# Side-chain changes in a minibinder against KdsC

The target is 3-deoxy-D-manno-octulosonate 8-phosphate phosphatase, KdsC. Its modelled binding site spans a loop near the N terminus, neighbouring helices with both aromatic and charged side chains, and the C-terminal end of the chain shown. An 83-residue binder meets this surface with two helices.

Target sequence: MIKLILLDVDGTLTDGGIYRGNDGIELKKFNVKDGYAIVYAQKIGINFGIITGRKSELVKIRAEELKMKYIYQGISEKTLVLKEIIKITSLKKEEIAYMGDDLNDLNIMKEVGLKGAPKDAAREIKETADFISSKKGGYGAVREFIEFIIKKENKWEEFLKNVK

Starting binder sequence: SLIKVIIKFIKEDIEELIEIIGELKDTKKKLEEIKKRGPDSEEDKKRARRYEYEIKMLKNMIVFALEEIKSLFEKLIRVIRKS

Here is the predicted structure of the unmutated complex.
């Protein structure tokens, strides 16, 4: 049973675009259906975290809005964060899922129990993935992955009952 | 420009909202069909309860989408004021 879903940000939760103004204003394209699924899957016992190489106050604010428990930014080696999370939570690898889109996700994907990729992920990522979304990053790929997990574990009716 | 980017994001979120509203309409039709003929079996009663839960979920998703769109309009206003 998946108890934790770890997510890359750029190209997975977002479209991967860099949107900056001349005055340093930053934008990222997040998806409404992803956000909804993250919030409401927690009501049936699935926790969430992000692991990203970039640092962004915008990303921190979004992760907090969605009540994610694990927020790791500025990370060059994602597998070290995974080891720390396993230590903190005592979860088994089989209880952890990861979704990522690019080559810096390969190593962590090999170390989790369930691997997801958006439609527009790198070829090597899709070749490793257990689930390839029909949606691009930032356009509902994370929502589809969450739904796949919930339905695979026969928890869809429980999820529906808890969206009050 | 960031103004054009925010407008693009608002447009995309409105398109998703319209899709959710369409799903709500369709699910309401399915529930009404069961109610018109009378739920004659436990399977019909179970299906009607699922549609009722789905309707509640879809309404909640509409509110969630509207809050996201509102946040984008607030960002647009701030960017315009700074321009």
């Amino acid at each position: 049973m998946i108890k934790l879903i770890l997510l890359d940000v750029d190209g997975t939760l977002t479209d991967g675009g860099i949107y900056r103004g001349n005055d340093g204003i930053e934008l990222k394209k997040f998806n409404v259906k992803d956000g909804y699924a993250i919030v409401y899957a927690q009501k049936i016992g699935i926790n969430f975290g992000i692991i990203t190489g970039r640092k962004s106050e915008l990303v921190k604010i979004r992760a907090e809005e969605l009540k994610m428990k694990y927020i790791y930014q500025g990370i060059s080696e994602k597998t070290l964060v995974l080891k720390e999370i396993i230590k903190i939570t005592s979860l088994k690898k089989e209880e952890i899922a990861y979704m990522g889109d690019d080559l810096n996700d390969l190593n962590i994907m090999k170390e989790v129990g369930l691997k997801g990729a958006p439609k527009d992920a790198a070829r090597e990522i899709k070749e490793t993935a257990d689930f390839i979304s029909s949606k691009k990053g930032g356009y509902g790929a994370v929502r589809e992955f969450i739904e796949f997990i919930i339905k695979k574990e026969n928890k869809w009716e429980e999820f529906l009952k808890n969206v009050k | 420009s960031l103004i054009k980017v925010i407008i693009k994001f608002i447009k995309e979120d409105i398109e998703e909202l319209i899709e959710i509203i369409g799903e709500l309409k369709d699910t309401k039709k399915k529930l009404e069909e069961i109610k018109k003929r009378g739920p004659d079996s436990e399977e019909d009663k179970k299906r009607a309860r699922r549609y009722e839960y789905e309707i509640k979920m879809l309404k909640n998703m509409i509110v969630f989408a509207l809050e996201e769109i509102k946040s984008l309009f607030e960002k647009l206003i701030r960017v315009i004021r700074k321009s």

All structures and binding effects described here are computed, not measured. Each variant is made from, and compared with, the best design so far, called the parent sequence. Changes always refer to binder residues.

## Helix 2 and the surface around target Y36

The predicted effect of K46H/M61D on binding is negative. Binder H46 gains a hydrogen bond to target E157, while D61 forms a salt bridge with target R143 but gives up methionine's packing on target Y36. Binder E19 also loses its salt bridge to target K33. Aspartate may be too short to cover the tyrosine ring, and the variant is set aside.

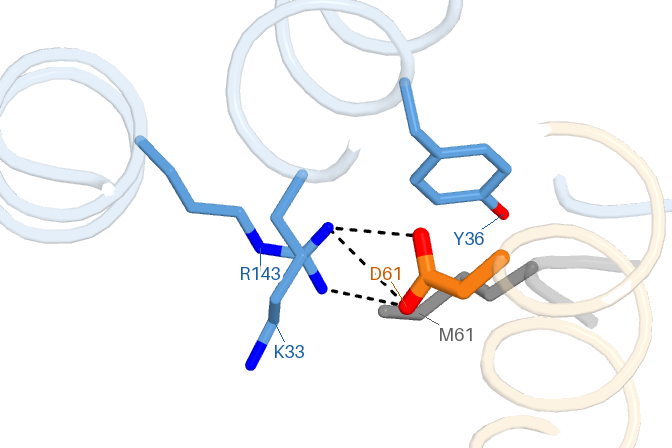
M61D beside target K33, Y36 and R143, with the old side chain in gray, the new in orange and target residues in blue. Here and below, any dashes link polar atoms that lie close in one sampled model; the text goes by what most predictions agree on, which may be fewer bonds.

Given K46R/K75R, the binder is expected to bind the target much as before. Binder R75 reaches the backbone of target E26 and rests against L27, whereas R46 finds no lasting partner. The added contacts bring no net gain, and the parent sequence stays.

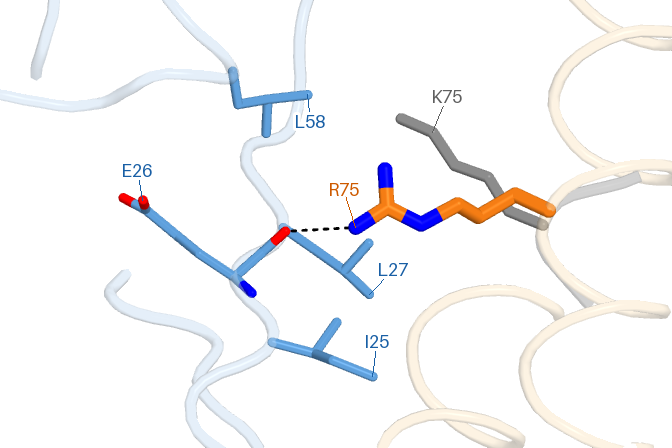
K75R with target I25, E26, L27 and L58.

The computed change in binding for R50K/N60V is a decrease. Binder K50 lacks arginine's salt bridge to target E157, and V60 touches target Y36 and Y40 without asparagine's hydrogen bonds. Helix 1 also loses contacts with target L27, K28 and K33. Which loss matters is unclear, and neither change is kept.

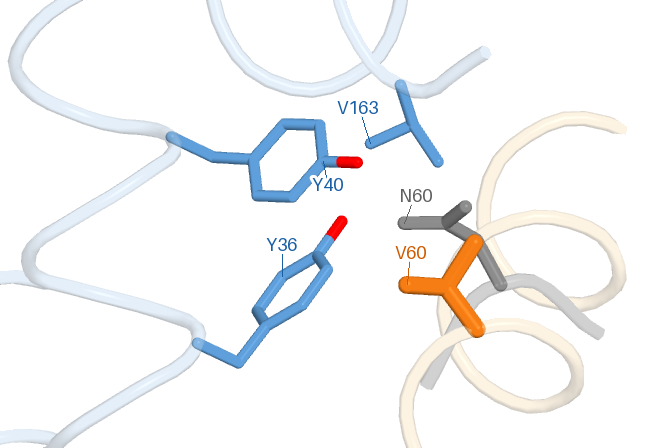
N60V with target Y36, Y40 and V163.

With F9E/M61F in place, the binder is predicted to bind far more loosely. It cannot be placed reliably, so its new contacts are unknown and the variant is dropped. Binder F9, on helix 1, lies against target Y19, K28 and K29 in the parent sequence. Glutamate may be a poor substitute for that ring, or F61 may fit badly beside target Y36.

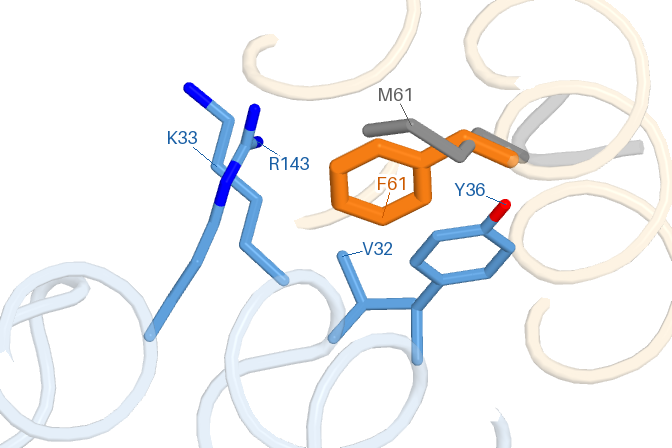
M61F with target V32, K33, Y36 and R143.

For M57F/M61E, we expect binding to be far stronger than that of the parent sequence. Binder F57 keeps methionine's contacts with target Y36, L160 and V163 and extends to R143 and F159. Binder E61 pairs with target R143 while still lying against Y36, and binder E23 gains a salt bridge to target K33. Glutamate's extra methylene plausibly allows the combination of packing and charge pairing that aspartate misses, although neither change is tested alone. Both are carried forward.

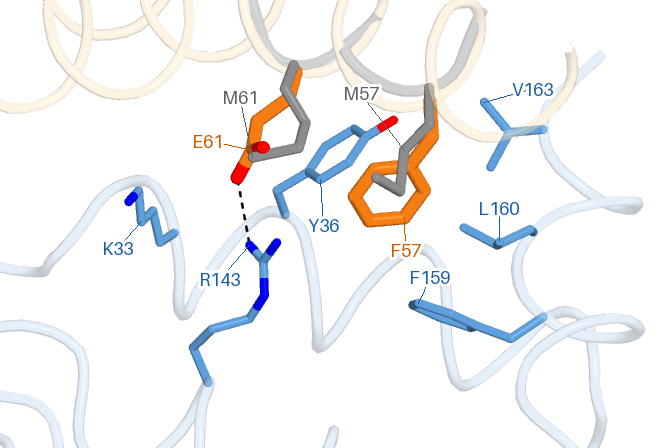
M57F/M61E with target K33, Y36, R143, F159, L160 and V163.

## The target's C-terminal helix and N-terminal loop

Modelling R50M/E54D suggests essentially unchanged binding. Binder M50 settles against target E157, which R50 only grazes in this parent sequence, while the shorter D54 largely withdraws from target L160. These shifts may cancel or may both be minor, and neither is retained.

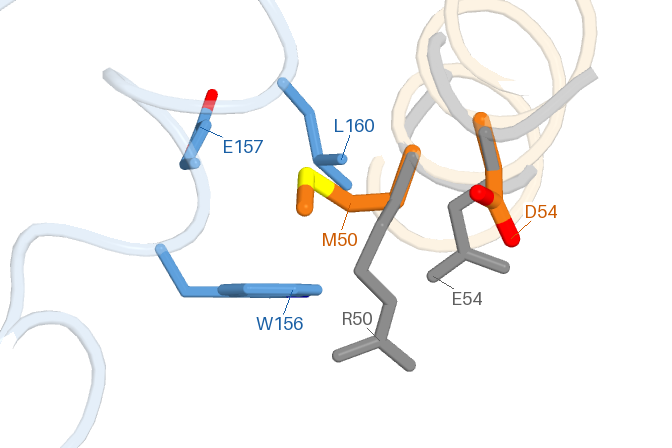
R50M/E54D with target W156, E157 and L160.

The predicted effect of F9W/Y53W on binding is positive. Binder W9 covers the same target residues as phenylalanine: Y19, L27, K28 and K29. Binder W53 adds target E157 to its contacts with L160 and K161, although binder V5 loses target L27. The larger rings probably bury more surface at one or both sites. This variant becomes the parent sequence.

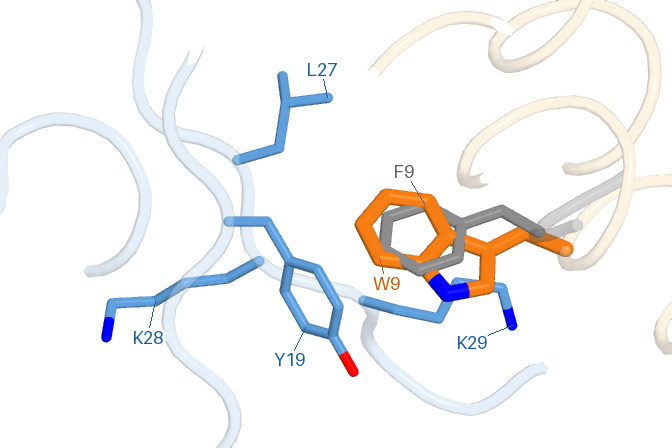
F9W with target Y19, L27, K28 and K29.

## Target V32 and the charged pair R62 and E65

Given E16I/S71K, the binder is expected to bind the target better. Binder I16 trades a hydrogen bond to target N31 for nonpolar contact with V32 and K33. Binder K71 reaches target E65, where serine has no stable partner, though it also approaches the like-charged target R62. These gains apparently outweigh the loss of other helix 1 contacts with target K33 and Y139. Both changes are carried forward.

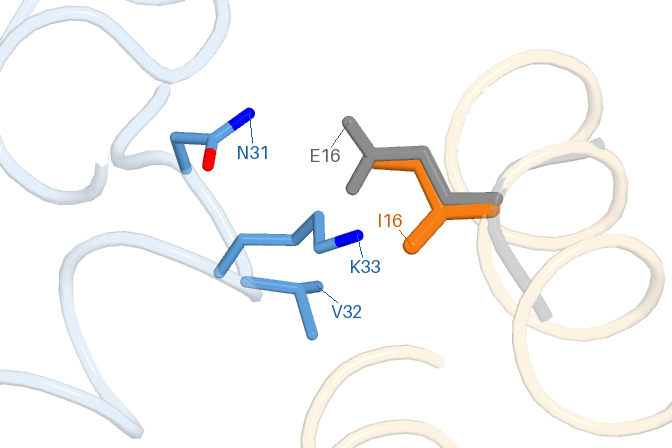
E16I with target N31, V32 and K33.

The computed change in binding for E12I/E68R is a large decrease. The binder adopts a different pose, with I12 against target L27 and K29. Binder R68 pairs with target E65, but abandons target V32 and replaces the salt bridge to target R62 with a close positive charge. That reversal may contribute to the displacement, and the variant is discarded.

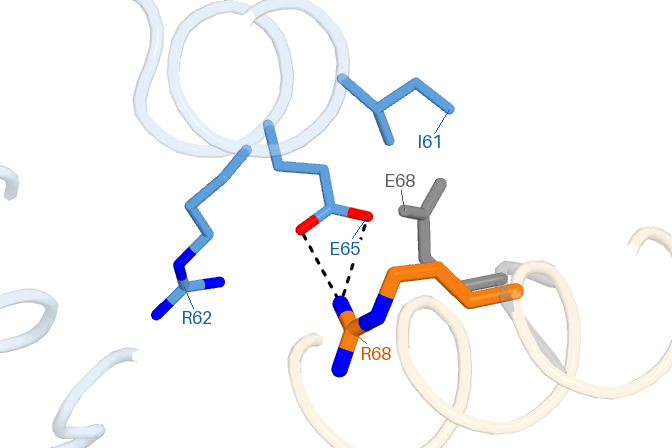
E68R with target I61, R62 and E65, with the old binder laid onto the new pose.

## Target Y36 and the C-terminal tail

With K56V/F64Y in place, the binder is predicted to bind about as before. Binder V56 loses lysine's hydrogen bond to the backbone of target V163 and most of its contact with the tail. Binder Y64 sits on target V32, G35 and Y36 just as phenylalanine does, suggesting that the ring is the useful feature. The parent sequence is retained.

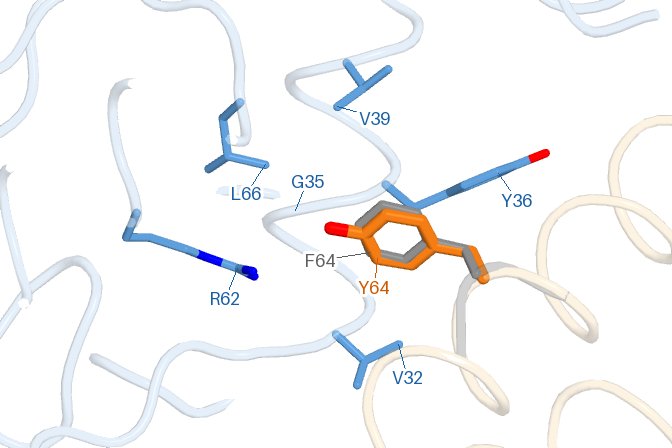
F64Y with target V32, G35, Y36, V39, R62 and L66.

For K56V/N60I, we expect binding on par with the parent sequence. Both positions give up hydrogen bonds to the backbone of the target's tail, but V56 touches target K164 and I60 lies against target Y36, Y40 and V163. Nonpolar contact may compensate for the lost bonds. Neither change is kept.

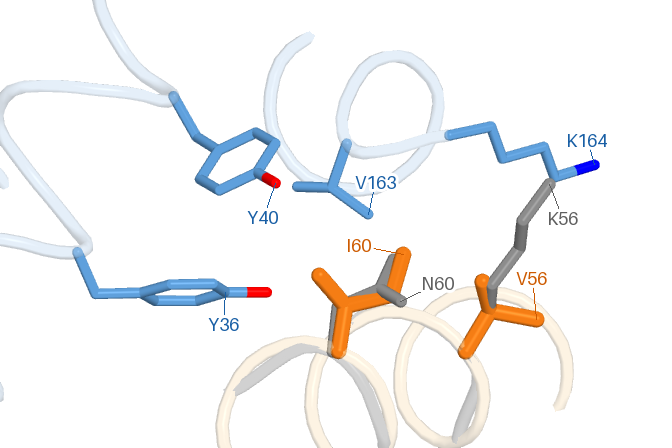
K56V/N60I with target Y36, Y40, V163 and K164.

## The edges and centre of the interface

Modelling L2K/E61R suggests much poorer binding. Binder K2 gains a salt bridge to target D23 but loses leucine's packing on target Y19, R20 and I25. Binder R61 still touches target Y36 but cannot pair with R143, and binder I16, W53 and E54 also shed contacts. Either the reduced nonpolar cover or the charge reversal could be responsible, and the variant is dropped.

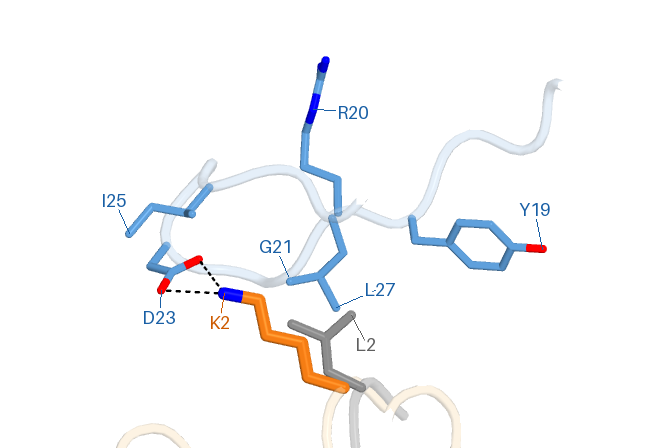
L2K with target Y19, R20, G21, D23, I25 and L27.

The predicted effect of R50L/F57S on binding is roughly neutral. Binder S57 loses target F159 and L160 but adds a hydrogen bond to target Y36. Binder L50 rests on target E157, whose salt bridge passes to binder K46. The ring at position 57 thus appears dispensable here, which cautions against crediting it with the gain from M57F/M61E. The parent sequence stays.

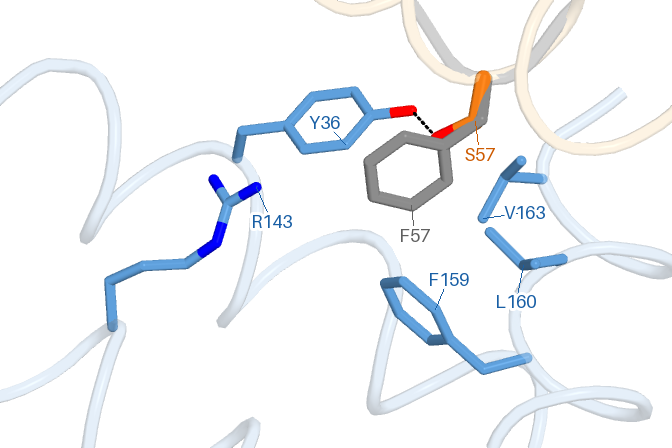
F57S with target Y36, R143, F159, L160 and V163.

Given E12M/N60H, the binder is expected to bind much the same. Binder M12 makes fuller contact with target Y139, and H60 preserves asparagine's interactions while also leaning on target K164. Binder K56 loses its packing on the tail, perhaps offsetting these gains. The changes are not adopted.

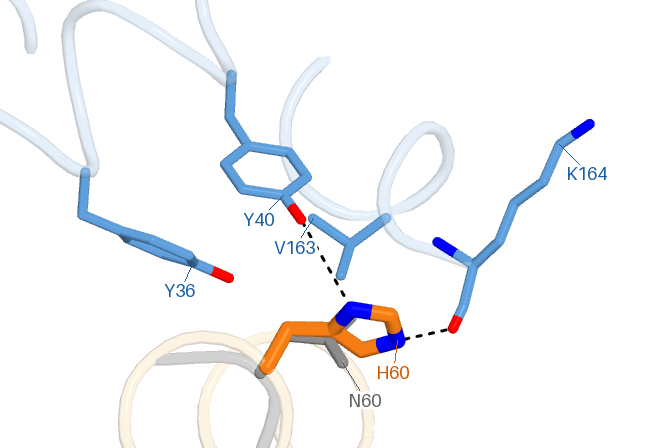
N60H with target Y36, Y40, V163 and K164.

The computed change in binding for N60G/F64Y is negligible. Binder G60 leaves the target almost untouched, while Y64 adds a hydrogen bond to target R62. Binder D13 and I16 lose their packing on target V32. Position 60 appears to tolerate even the removal of its side chain in this setting, and the parent sequence is kept.

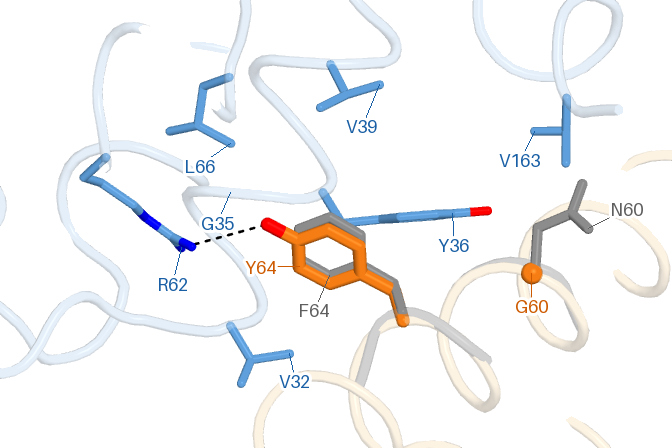
N60G/F64Y with target V32, G35, Y36, V39, R62, L66 and V163.

## Target K29 to K33 and the periphery

With D13F/I16N in place, the binder is predicted to bind more loosely. Binder F13 still touches target V32 but cannot form aspartate's salt bridge to target K29, and N16 loses isoleucine's packing on target V32 and K33. Binder E12 takes over the pairing with K29, apparently without making up the difference. The variant is set aside.

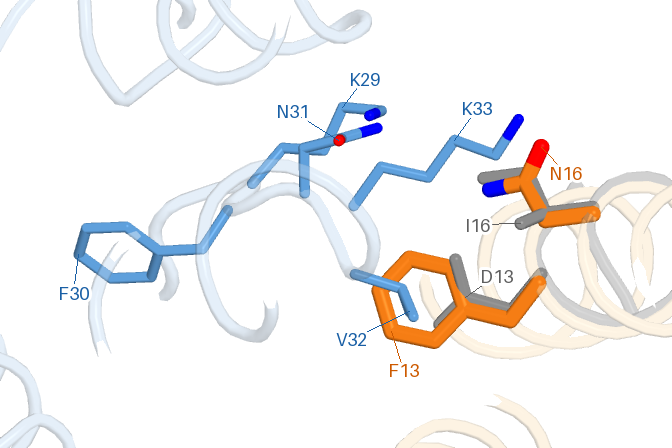
D13F/I16N with target K29, F30, N31, V32 and K33.

For D13R/L72R, we expect binding to be far weaker than that of the parent sequence. No dependable pose emerges, so any explanation rests on the old contacts: binder D13 pairs with target K29, and binder L72 lies just within its reach. Two arginines near that lysine could repel or crowd it. Neither is retained.

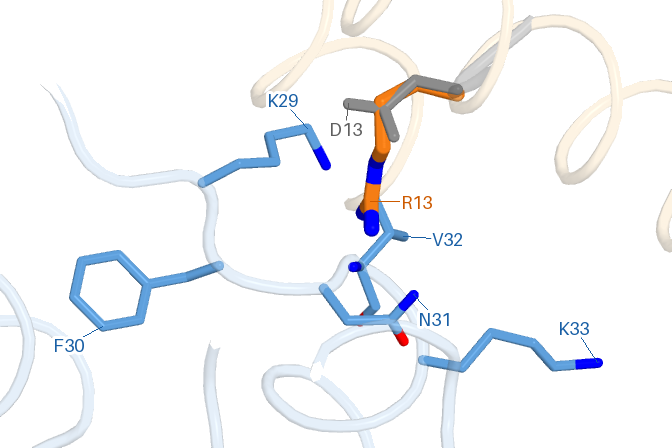
D13R with target K29, F30, N31, V32 and K33, with the variant laid onto the earlier design's pose.

Modelling E15D/K46R suggests essentially unchanged binding. Binder position 15 has no persistent target contact with either acid, and R46 loses only a glancing contact with target E157. Both positions seem peripheral, and the parent sequence stands.

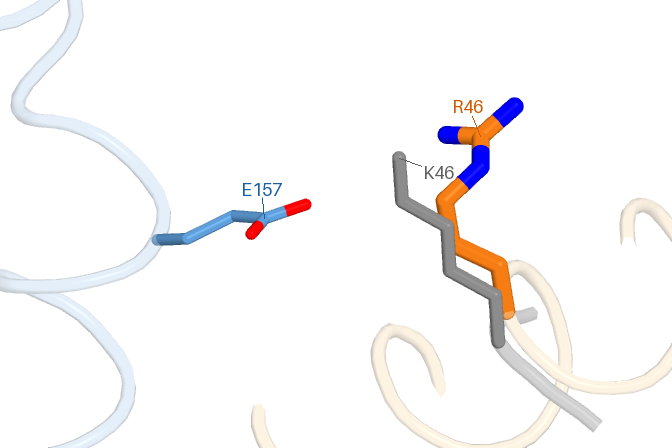
K46R with target E157.

## The whole interface

The best design carries F9W/E16I/Y53W/M57F/M61E/S71K. It is predicted to bind far better than the starting binder, and its interface is modelled with confidence.

Final binder sequence: SLIKVIIKWIKEDIEILIEIIGELKDTKKKLEEIKKRGPDSEEDKKRARRYEWEIKFLKNEIVFALEEIKKLFEKLIRVIRKS

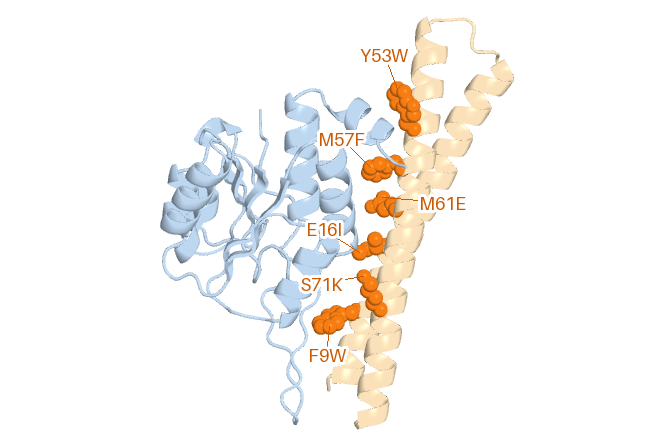
The final complex, with the target in pale blue, the binder in pale orange and side chains that differ from the start as orange spheres.

On helix 1, the predictions favor nonpolar cover beside a matched charge. Binder L2 and a large aromatic residue at position 9 cover the target loop around Y19 and L27, I16 lies on target V32 and K33, and D13 pairs with target K29.

On helix 2, they favor glutamate at position 61, long enough to touch target Y36 while pairing with R143. Aromatic residues suit position 53, against target L160 and K161, and position 64, against target G35 and Y36. Binder E68 and K71 complement target R62 and E65, respectively. Binder positions 50, 56, 57 and 60 accept varied side chains in the later parent sequences, and extra contacts there do not reliably improve predicted binding.

The predictions disfavor variants that put arginine in place of the acids at binder positions 13, 61 and 68, all of which face basic target residues. They also disfavor aspartate at 61 and charged or polar replacements at the nonpolar positions 2, 9 and 16. Because every variant combines two changes, these preferences for individual positions remain inferences.